Side-chain swaps in a minibinder against an SDR family oxidoreductase

The target is an SDR family oxidoreductase from an Actinomycetes bacterium, possibly a single domain of it.

Target sequence: MTTVIRQRPCNSLDDISRQLREAFLALRQAIATESPVVIVVSAPDLLGQDSLEGAALATGLVGLMRAATFEGSSKGWHVNVLAVNPEEEPAAEMIEIASQHGSLKGQILNLSSGQFGKIVP

Starting binder sequence: DSIDFFFLKIYIIAFKELYRNIKSLIKRYKDNNDDDDKNEKYDEILELAERIVDEEPERAAKEL

Predicted starting complex, target first:
């Protein structure tokens, strides 16, 4: 039972705040029910190639993943980010790997065609 | 009770990380851009991030 937290289109400052709060609450519930967590973000947003609002939200979601990884390291939590192209869904196989593979903790997995390694959040 | 403290700690750390990342991103955009409309938007997003760091952890603690 994997909890998938998905970045949604972001067109305003209120959207940034709303989606970050919703993501935090979903993460809290997933941890409480011992559900693995995968966060799905827009790769262009994370690379700063689309909009500033989207980039801020995507970057904030990565920050959420990193905070959860840091605080959950002693508890064996698995929180990772999958960066995808807009309108693409990550394959169920990749969600399973990111949520259940013991060596993947606090990682950003680039599933897009963009060059991810030149911008590190 | 201990799980609530843990979530509050995560919430605080996440918002501090968000602020750091957004501040760095906005500084890069402003350094490469002279469009006044975009610079005003960048400032609004930075102000939002500062307010979130200052206000949301306390508000979330009351709600959680």
């Amino acid at each position: 039972m994997t909890t998938v937290i998905r970045q949604r289109p972001c067109n305003s400052l209120d959207d940034i705040s709303r989606q970050l709060r919703e993501a935090f609450l979903a993460l809290r519930q997933a941890i409480a029910t011992e559900s693995p967590v995968v966060i799905v973000v827009s790769a262009p947003d994370l690379l700063g190639q689309d909009s500033l609002e989207g980039a801020a939200l995507a970057t904030g979601l990565v920050g959420l993943m990193r905070a959860a990884t840091f605080e959950g390291s002693s508890k064996g939590w698995h929180v990772n980010v999958l960066a995808v192209n807009p309108e693409e869904e990550p394959a169920a196989e990749m969600i399973e790997i990111a949520s259940q593979h013991g060596s993947l903790k606090g990682q950003i997995l680039n599933l897009s065609s963009g060059q991810f390694g030149k911008i590190v959040p | 009770d201990s799980i609530d403290f843990f979530f509050l700690k995560i919430y605080i750390i996440a918002f501090k990380e968000l602020y750091r990342n957004i501040k760095s991103l906005i500084k890069r955009y402003k350094d490469n851009n002279d469009d006044d409309d975009k610079n005003e938007k960048y400032d609004e997003i930075l102000e939002l991030a500062e307010r979130i760091v200052d206000e949301e952890p306390e508000r979330a603690a009351k709600e959680l």

All structures and binding effects described here are computed, not measured.

1. Consider I26V/L48K, which swaps binder Ile26 in helix 1 and Leu48 in helix 2. Neither has contacts to describe, since the starting binder cannot be reliably placed on the target. The pair greatly improves predicted binding. The binder now docks with Val26 against target Leu52 and Lys48 against target Leu13. Trimming one greasy side chain and making another polar may help a single orientation prevail, though the two effects cannot be separated. This mutant becomes the parent sequence.

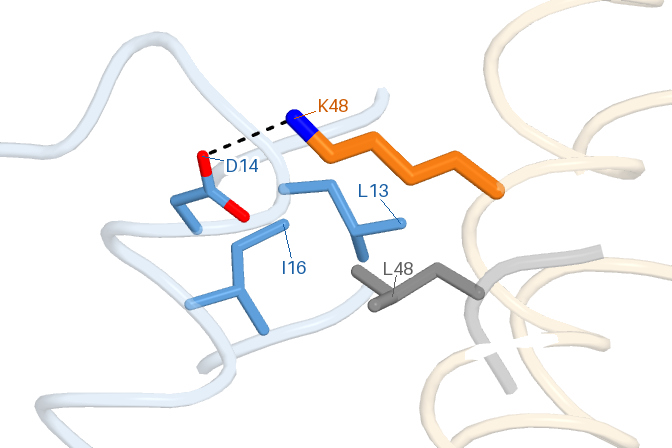
L48K with target Leu13, Asp14 and Ile16, showing the old side chain in gray, the new one in orange and target residues in blue. In every panel, a dashed line is a polar contact in that particular model; the text counts only contacts that most of the models share.

2. A14M lengthens binder Ala14, which rests on target Leu64. The predicted affinity roughly equals that of the parent sequence. Met14 keeps Leu64 and reaches target Leu20, and binder Ile45 picks up target Leu13. However, binder Leu25 leaves target Leu52, and binder Tyr29 loses its hydrogen bond to the backbone of target Asp50. Gains and losses may cancel, and Ala14 stays.

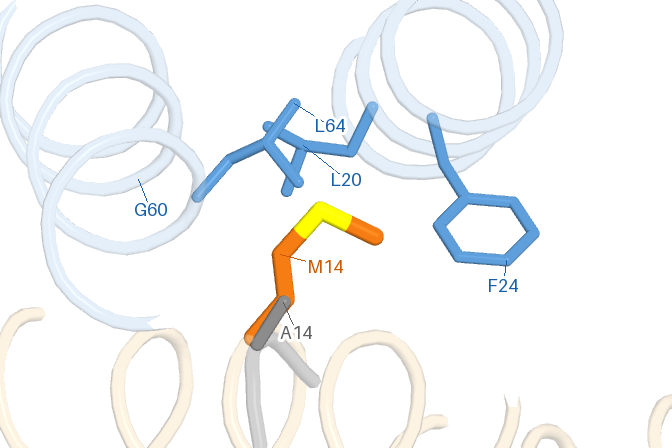
A14M with target Leu20, Phe24, Gly60 and Leu64.

3. N33S alters a binder loop residue that has no stable contact with the target. Introduced into the binder, it lowers the computed affinity. Ser33 makes no lasting contact either, while the hydrogen bond from binder Tyr29 to target Asp50 disappears. An indirect effect through the loop is possible, but the contacts offer no clear explanation. Asn33 is retained.

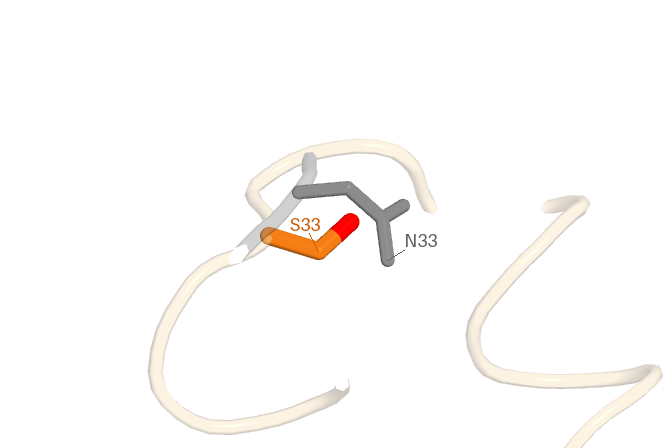
N33S, with no target residue near enough to draw.

4. I22A/K48R changes binder Ile22, which lies against target Ala56, and Lys48, which touches target Leu13. Predicted binding drops steeply, and the mutant has no dependable docked position. Arginine preserves the charge of lysine, whereas alanine removes most of a hydrophobic side chain, so I22A is the likelier cause, although neither swap is tested alone. Both are discarded.

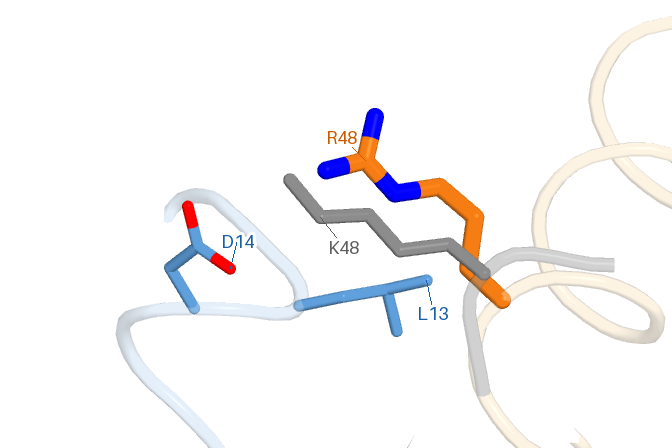
K48R with target Leu13 and Asp14.

5. Y29F removes the hydroxyl from binder Tyr29, which hydrogen-bonds to the backbone of target Asp50 and packs against target Ser51 and Leu52. With this swap, the modelled binder appears to hold the target more tightly. Phe29 keeps both packing partners, and binder Arg28 gains a hydrogen bond to the backbone of target Leu47. The ring seems to be what matters: a hydroxyl must shed water to enter an interface, and its hydrogen bond may not repay that cost. Y29F joins the parent sequence.

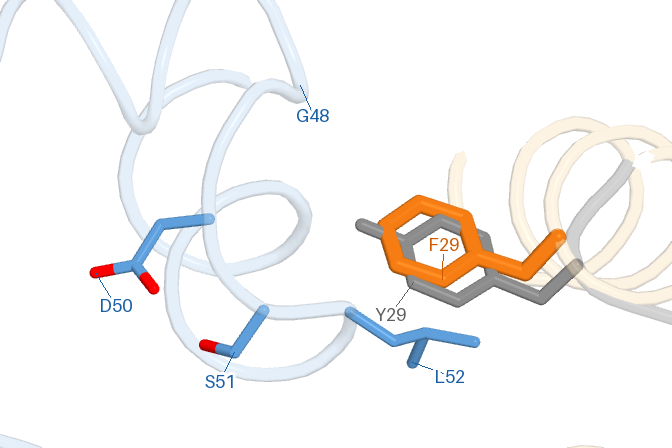
Y29F with target Gly48, Asp50, Ser51 and Leu52.

6. Y42E/R59E places two acids in helix 2, where binder Tyr42 covers target Leu52 and Arg59 lies against the like-charged target Arg21. Applied to the parent sequence, the pair is predicted to strongly disfavor binding. No reliable complex emerges. Glu59 might have paired with Arg21, but glutamate is a poor cover for a leucine, and added charge could also unsettle the binder's fold. Which swap is responsible remains open, and neither is kept.

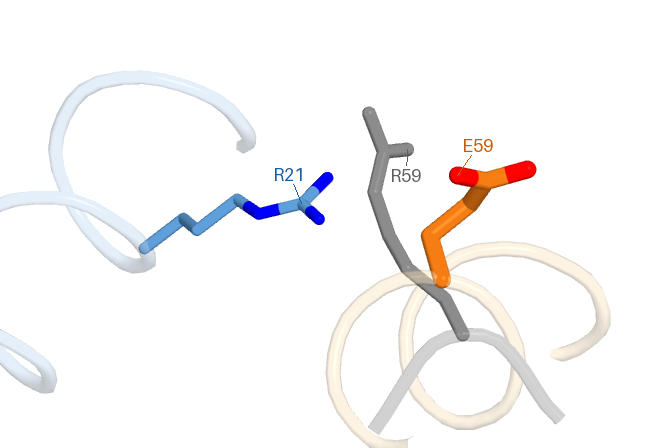
R59E with target Arg21.

7. Consider L18F/F29R, in which binder Leu18 starts among target Ile16, Leu20 and Ala56, and Phe29 against target Ser51 and Leu52. The pair sharply worsens predicted binding. Phe18 keeps the same neighbors, and Arg29 touches Leu52 while hydrogen-bonding to the backbone of target Gly48 and Asp50. Binder Glu17 and Asn21 gain packing, but binder Ile10, Leu25 and Ala49 part from target Phe24, Ala56 and Leu13, respectively. Such scattered changes suggest that the binder has shifted. The parent sequence stands.

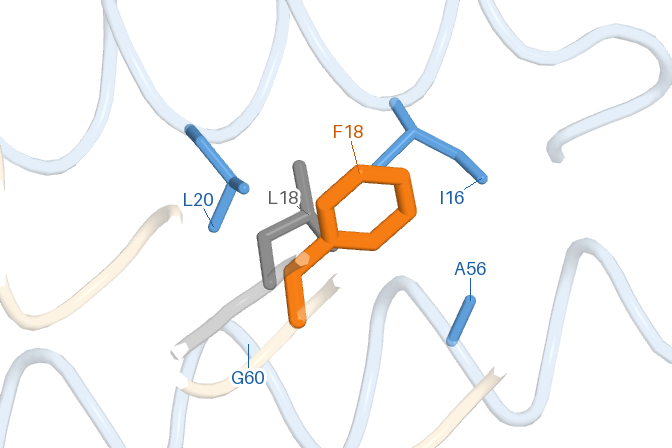
L18F with target Ile16, Leu20, Ala56 and Gly60.

8. L18F now comes alone, replacing the binder leucine that sits among target Ile16, Leu20 and Ala56. The affinity it is expected to confer trails far behind that of the parent sequence. Phe18 touches the same residues, yet binder Ile10 again loses target Phe24, binder Leu25 loses target Ala56, and binder Arg28 loses its bond to target Leu47. The rigid ring probably props helix 1 out of position. This swap could account for the previous result without any help from F29R, and Leu18 stays.

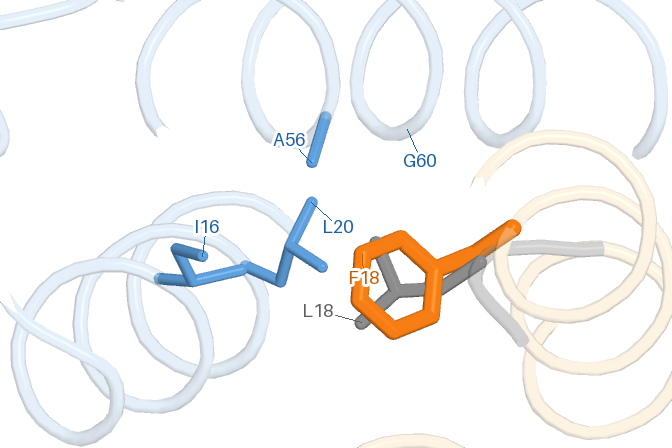
L18F with target Ile16, Leu20, Ala56 and Gly60.

9. N21V replaces binder Asn21, which hydrogen-bonds to target Thr59. In the resulting mutant, computed affinity is severely compromised. Val21 touches Thr59 but cannot bond to its hydroxyl. Binder Ile3 also loses target Trp77, binder Ile45 loses target Leu52, and the bond from binder Arg28 to target Leu47 breaks. The asparagine may fix the alignment of the helix, and valine is also less suited to helices. The swap is dropped.

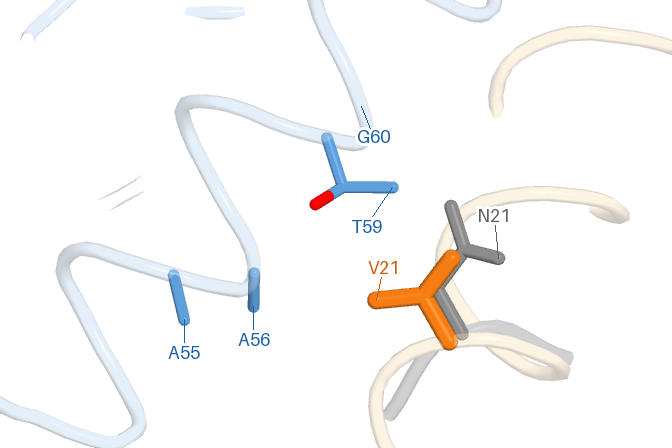
N21V with target Ala55, Ala56, Thr59 and Gly60.

10. F6R/I13V changes binder Phe6, which leans on target Lys75, and Ile13, which meets target Ala67. Given these swaps, predicted binding rises. Arg6 forms a salt bridge with target Glu71, hydrogen-bonds to its backbone, and packs against target Lys75 and Trp77, while Val13 keeps Ala67. Pairing with the acid plausibly outweighs the nearby positive charge of Lys75, though the smaller valine may contribute too. Both enter the parent sequence.

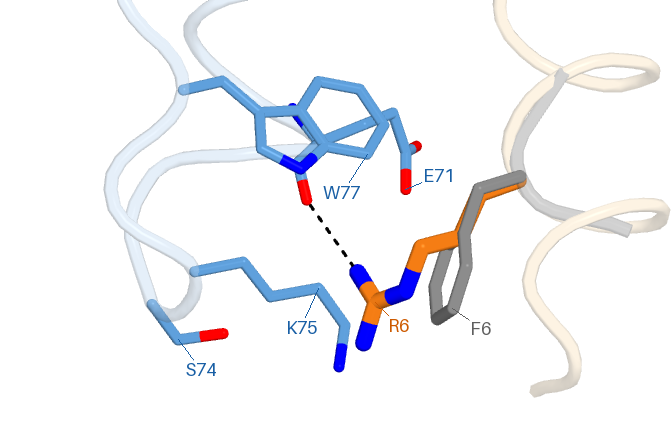
F6R with target Glu71, Ser74, Lys75 and Trp77.

11. F7E/Y42R puts charges in place of binder Phe7, which nestles among target Phe24, Arg28, Ile31 and Trp77, and Tyr42, which covers target Leu52. The modelled mutant appears to bind much less tightly. Glu7 keeps Phe24 and forms a salt bridge with target Arg28 but gives up Ile31 and Trp77, and Arg42 finds no stable partner. Nearby, binder Ile3 moves from Trp77 to Phe24, and binder Arg6 loses its backbone bond to target Glu71. The new polar contacts probably cannot make up for lost hydrophobic cover at one or both sites. Neither swap is kept.

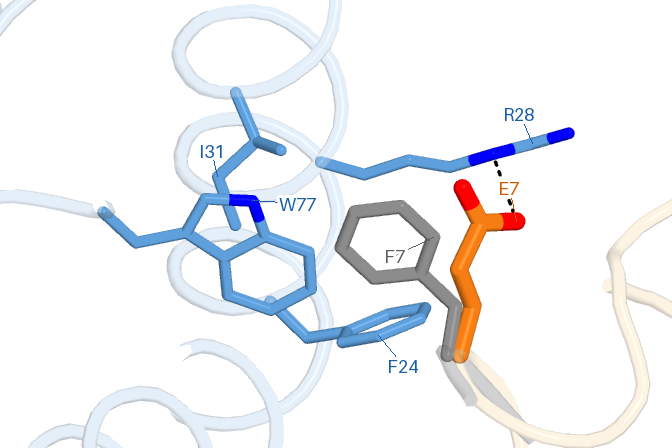
F7E with target Phe24, Arg28, Ile31 and Trp77.

12. F7M/I45E swaps the same binder Phe7 along with Ile45, another partner of target Leu52. Applied to the parent sequence, the pair heavily disfavors binding in the prediction. Met7 keeps most of the ring's neighbors, trading target Ile31 for Leu27, while binder Ile10 loses target Phe24. Glu45 leaves Leu52, touches target Leu13 and lies near the negative charge of target Glu53. Repulsion and lost packing make I45E the stronger suspect, though it is not isolated. The parent sequence is unchanged.

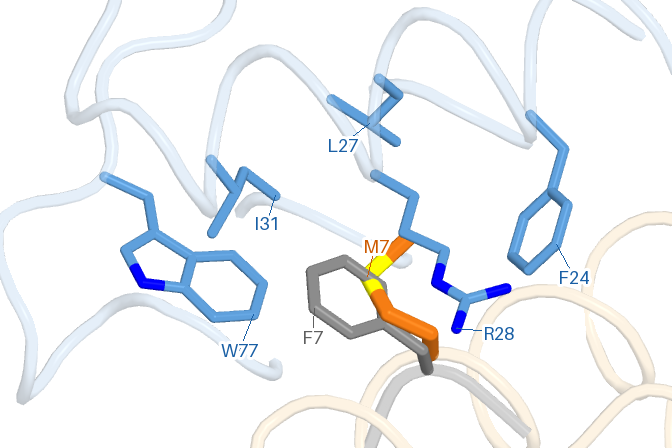
F7M with target Phe24, Leu27, Arg28, Ile31 and Trp77.

13. Consider F7L/R28A, which shrinks binder Phe7 in its hydrophobic pocket and removes the side chain of binder Arg28, a hydrogen-bond donor to the backbone of target Leu47 and Gly48. The pair worsens predicted binding. Leu7 reaches only target Phe24 and Arg28, and Ala28 has no lasting contact. Binder Ile3 and Ile22 also lose target Trp77 and Ala56, respectively. The grip may loosen at either end of helix 1, and the mutant is set aside.

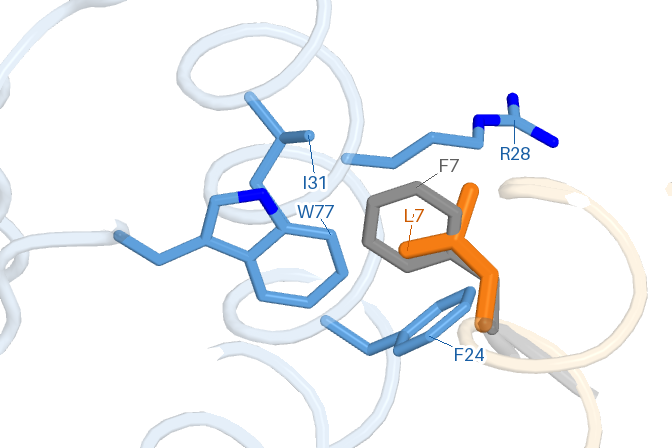
F7L with target Phe24, Arg28, Ile31 and Trp77.

14. F7L alone replaces the binder ring that contacts target Phe24, Arg28, Ile31 and Trp77. Its predicted affinity about equals that of the parent sequence. Leu7 again keeps only target Phe24 and Arg28, and binder Ile3 leaves Trp77. A smaller hydrophobic side chain apparently suffices here, which points to R28A, alone or in combination, as the source of the previous loss. With nothing gained, Phe7 stays.

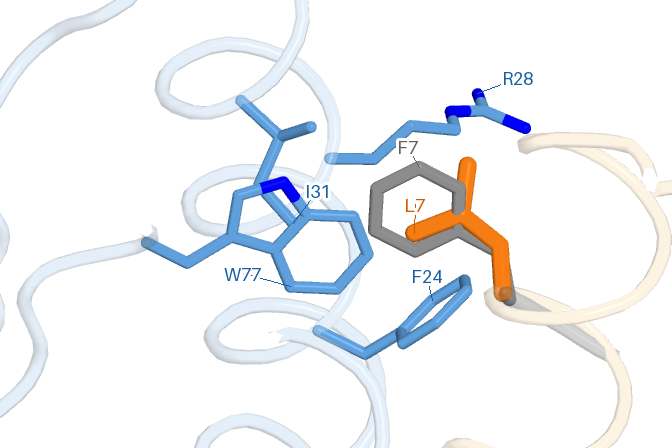
F7L with target Phe24, Arg28, Ile31 and Trp77.

15. Y11R/K48A changes binder Tyr11, which lies on target Arg21 and Phe24, and Lys48, which touches target Leu13. Introduced together, they improve the computed affinity. Arg11 keeps both partners despite sharing a positive charge with Arg21, and Ala48 only grazes Leu13. Binder Phe15 gains target Arg21, while binder Leu64 loses target Phe24. Alanine may stabilize helix 2, but the contacts do not clearly explain the gain. Both swaps pass into the parent sequence.

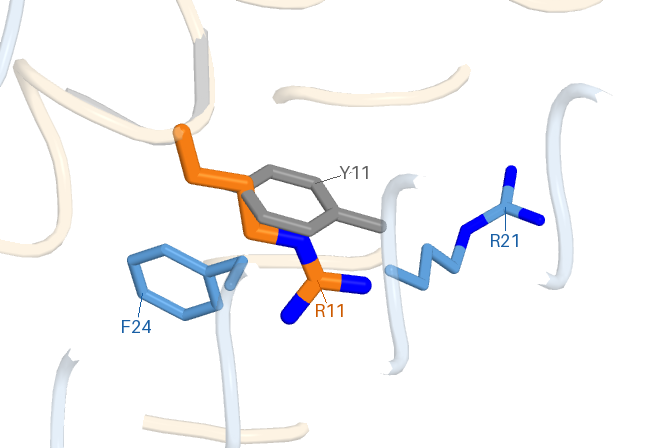
Y11R with target Arg21 and Phe24.

16. A14M/L18F enlarges binder Ala14, which rests on target Leu64, and Leu18, which contacts target Ile16, Leu20 and Ala56. Given the pair, predicted binding drops. Met14 adds Leu20, Phe18 trades Ala56 for target Leu13, and binder Ala49 loses Leu13. Since A14M alone was neutral and L18F alone was harmful in earlier parent sequences, crowding by the ring is the likely cause. Neither swap is adopted.

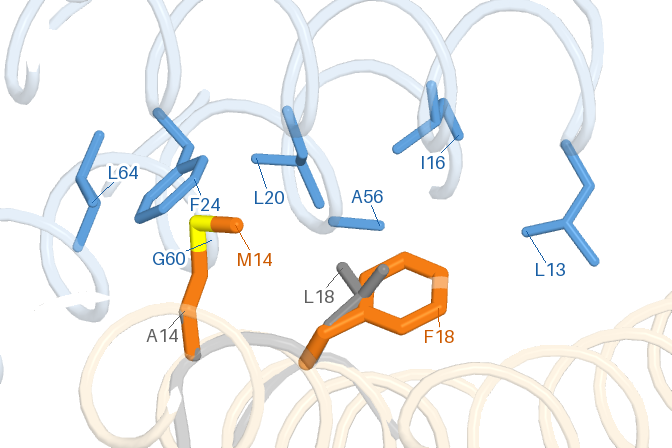
L18F and A14M with target Leu13, Ile16, Leu20, Phe24, Ala56, Gly60 and Leu64.

17. R11Y/A60M restores tyrosine at binder position 11, where arginine lies on target Arg21 and Phe24, and lengthens Ala60, which has no stable target contact. The modelled mutant appears to bind about as tightly as the parent sequence. Tyr11 keeps both partners, and Met60 reaches target Arg21, Phe24 and Leu25. Binder Asp4 gains a salt bridge with target Arg28, but binder Phe15 and Ile52 lose target Arg21 and Ser17, respectively. The swaps may each be neutral or may offset one another, and neither is carried forward.

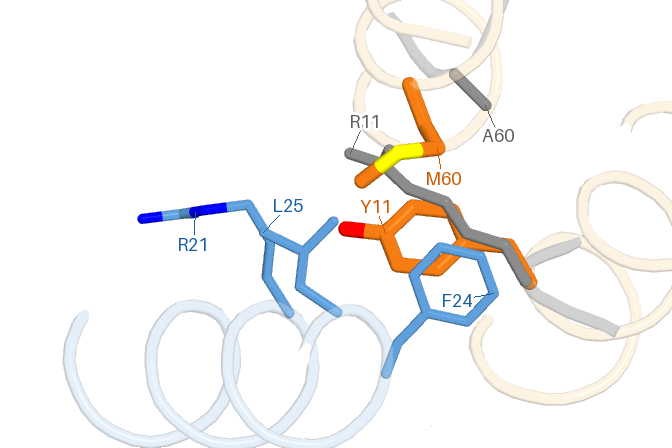
R11Y and A60M with target Arg21, Phe24 and Leu25.

The best design overall is mutant 15, which differs from the start by F6R/Y11R/I13V/I26V/Y29F/L48A. It has a confidently modelled interface and is predicted to bind far better than the starting binder.

Final binder sequence: DSIDFRFLKIRIVAFKELYRNIKSLVKRFKDNNDDDDKNEKYDEILEAAERIVDEEPERAAKEL

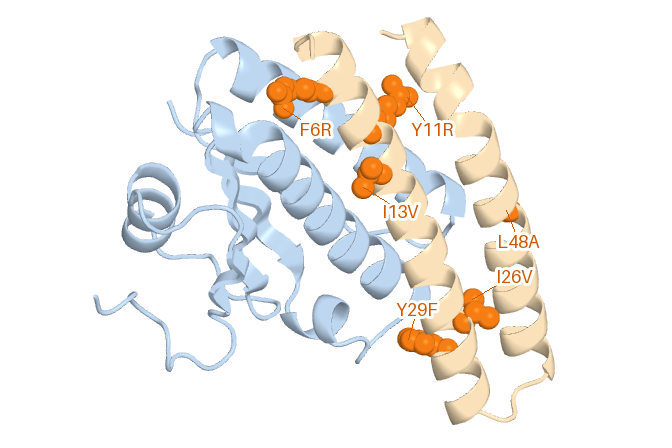
The whole final complex, with the target in pale blue, the binder in pale orange and side chains that differ from the start as orange spheres.

The predictions favor a binder that lays a long, mostly hydrophobic helix across this target, supported by a second helix. At one end, binder Ile3, Phe7 and Ile10 cover the patch around target Phe24 and Trp77, with leucine also tolerated at position 7. In the middle, the favored side chains are modest in size: binder Val13 on target Ala67, Ala14 on Leu64, Leu18 among Ile16, Leu20 and Ala56, and Ile22 on Ala56. Methionine fits at position 14 but brings no gain. At the other end, binder Leu25, Val26, Phe29, Tyr42 and Ile45 surround target Leu52, and phenylalanine is preferred to tyrosine at position 29.

Polar side chains are favored where they have a matching partner. Binder Asn21 hydrogen-bonds to target Thr59, Arg6 and Lys9 pair with target Glu71, Lys41 with target Glu53, and Glu56 with target Arg21. Of these, only Asn21 is tested by a single swap. Binder Arg28 and Asn33 also seem worth keeping, although neither has a stable contact in the final model.

The predictions argue most directly against phenylalanine at binder position 18 and valine at position 21. On the weaker evidence of paired swaps, they also discourage shrinking Ile22 or placing charges at positions 7, 42 and 45, where hydrophobic side chains cover nonpolar parts of the target.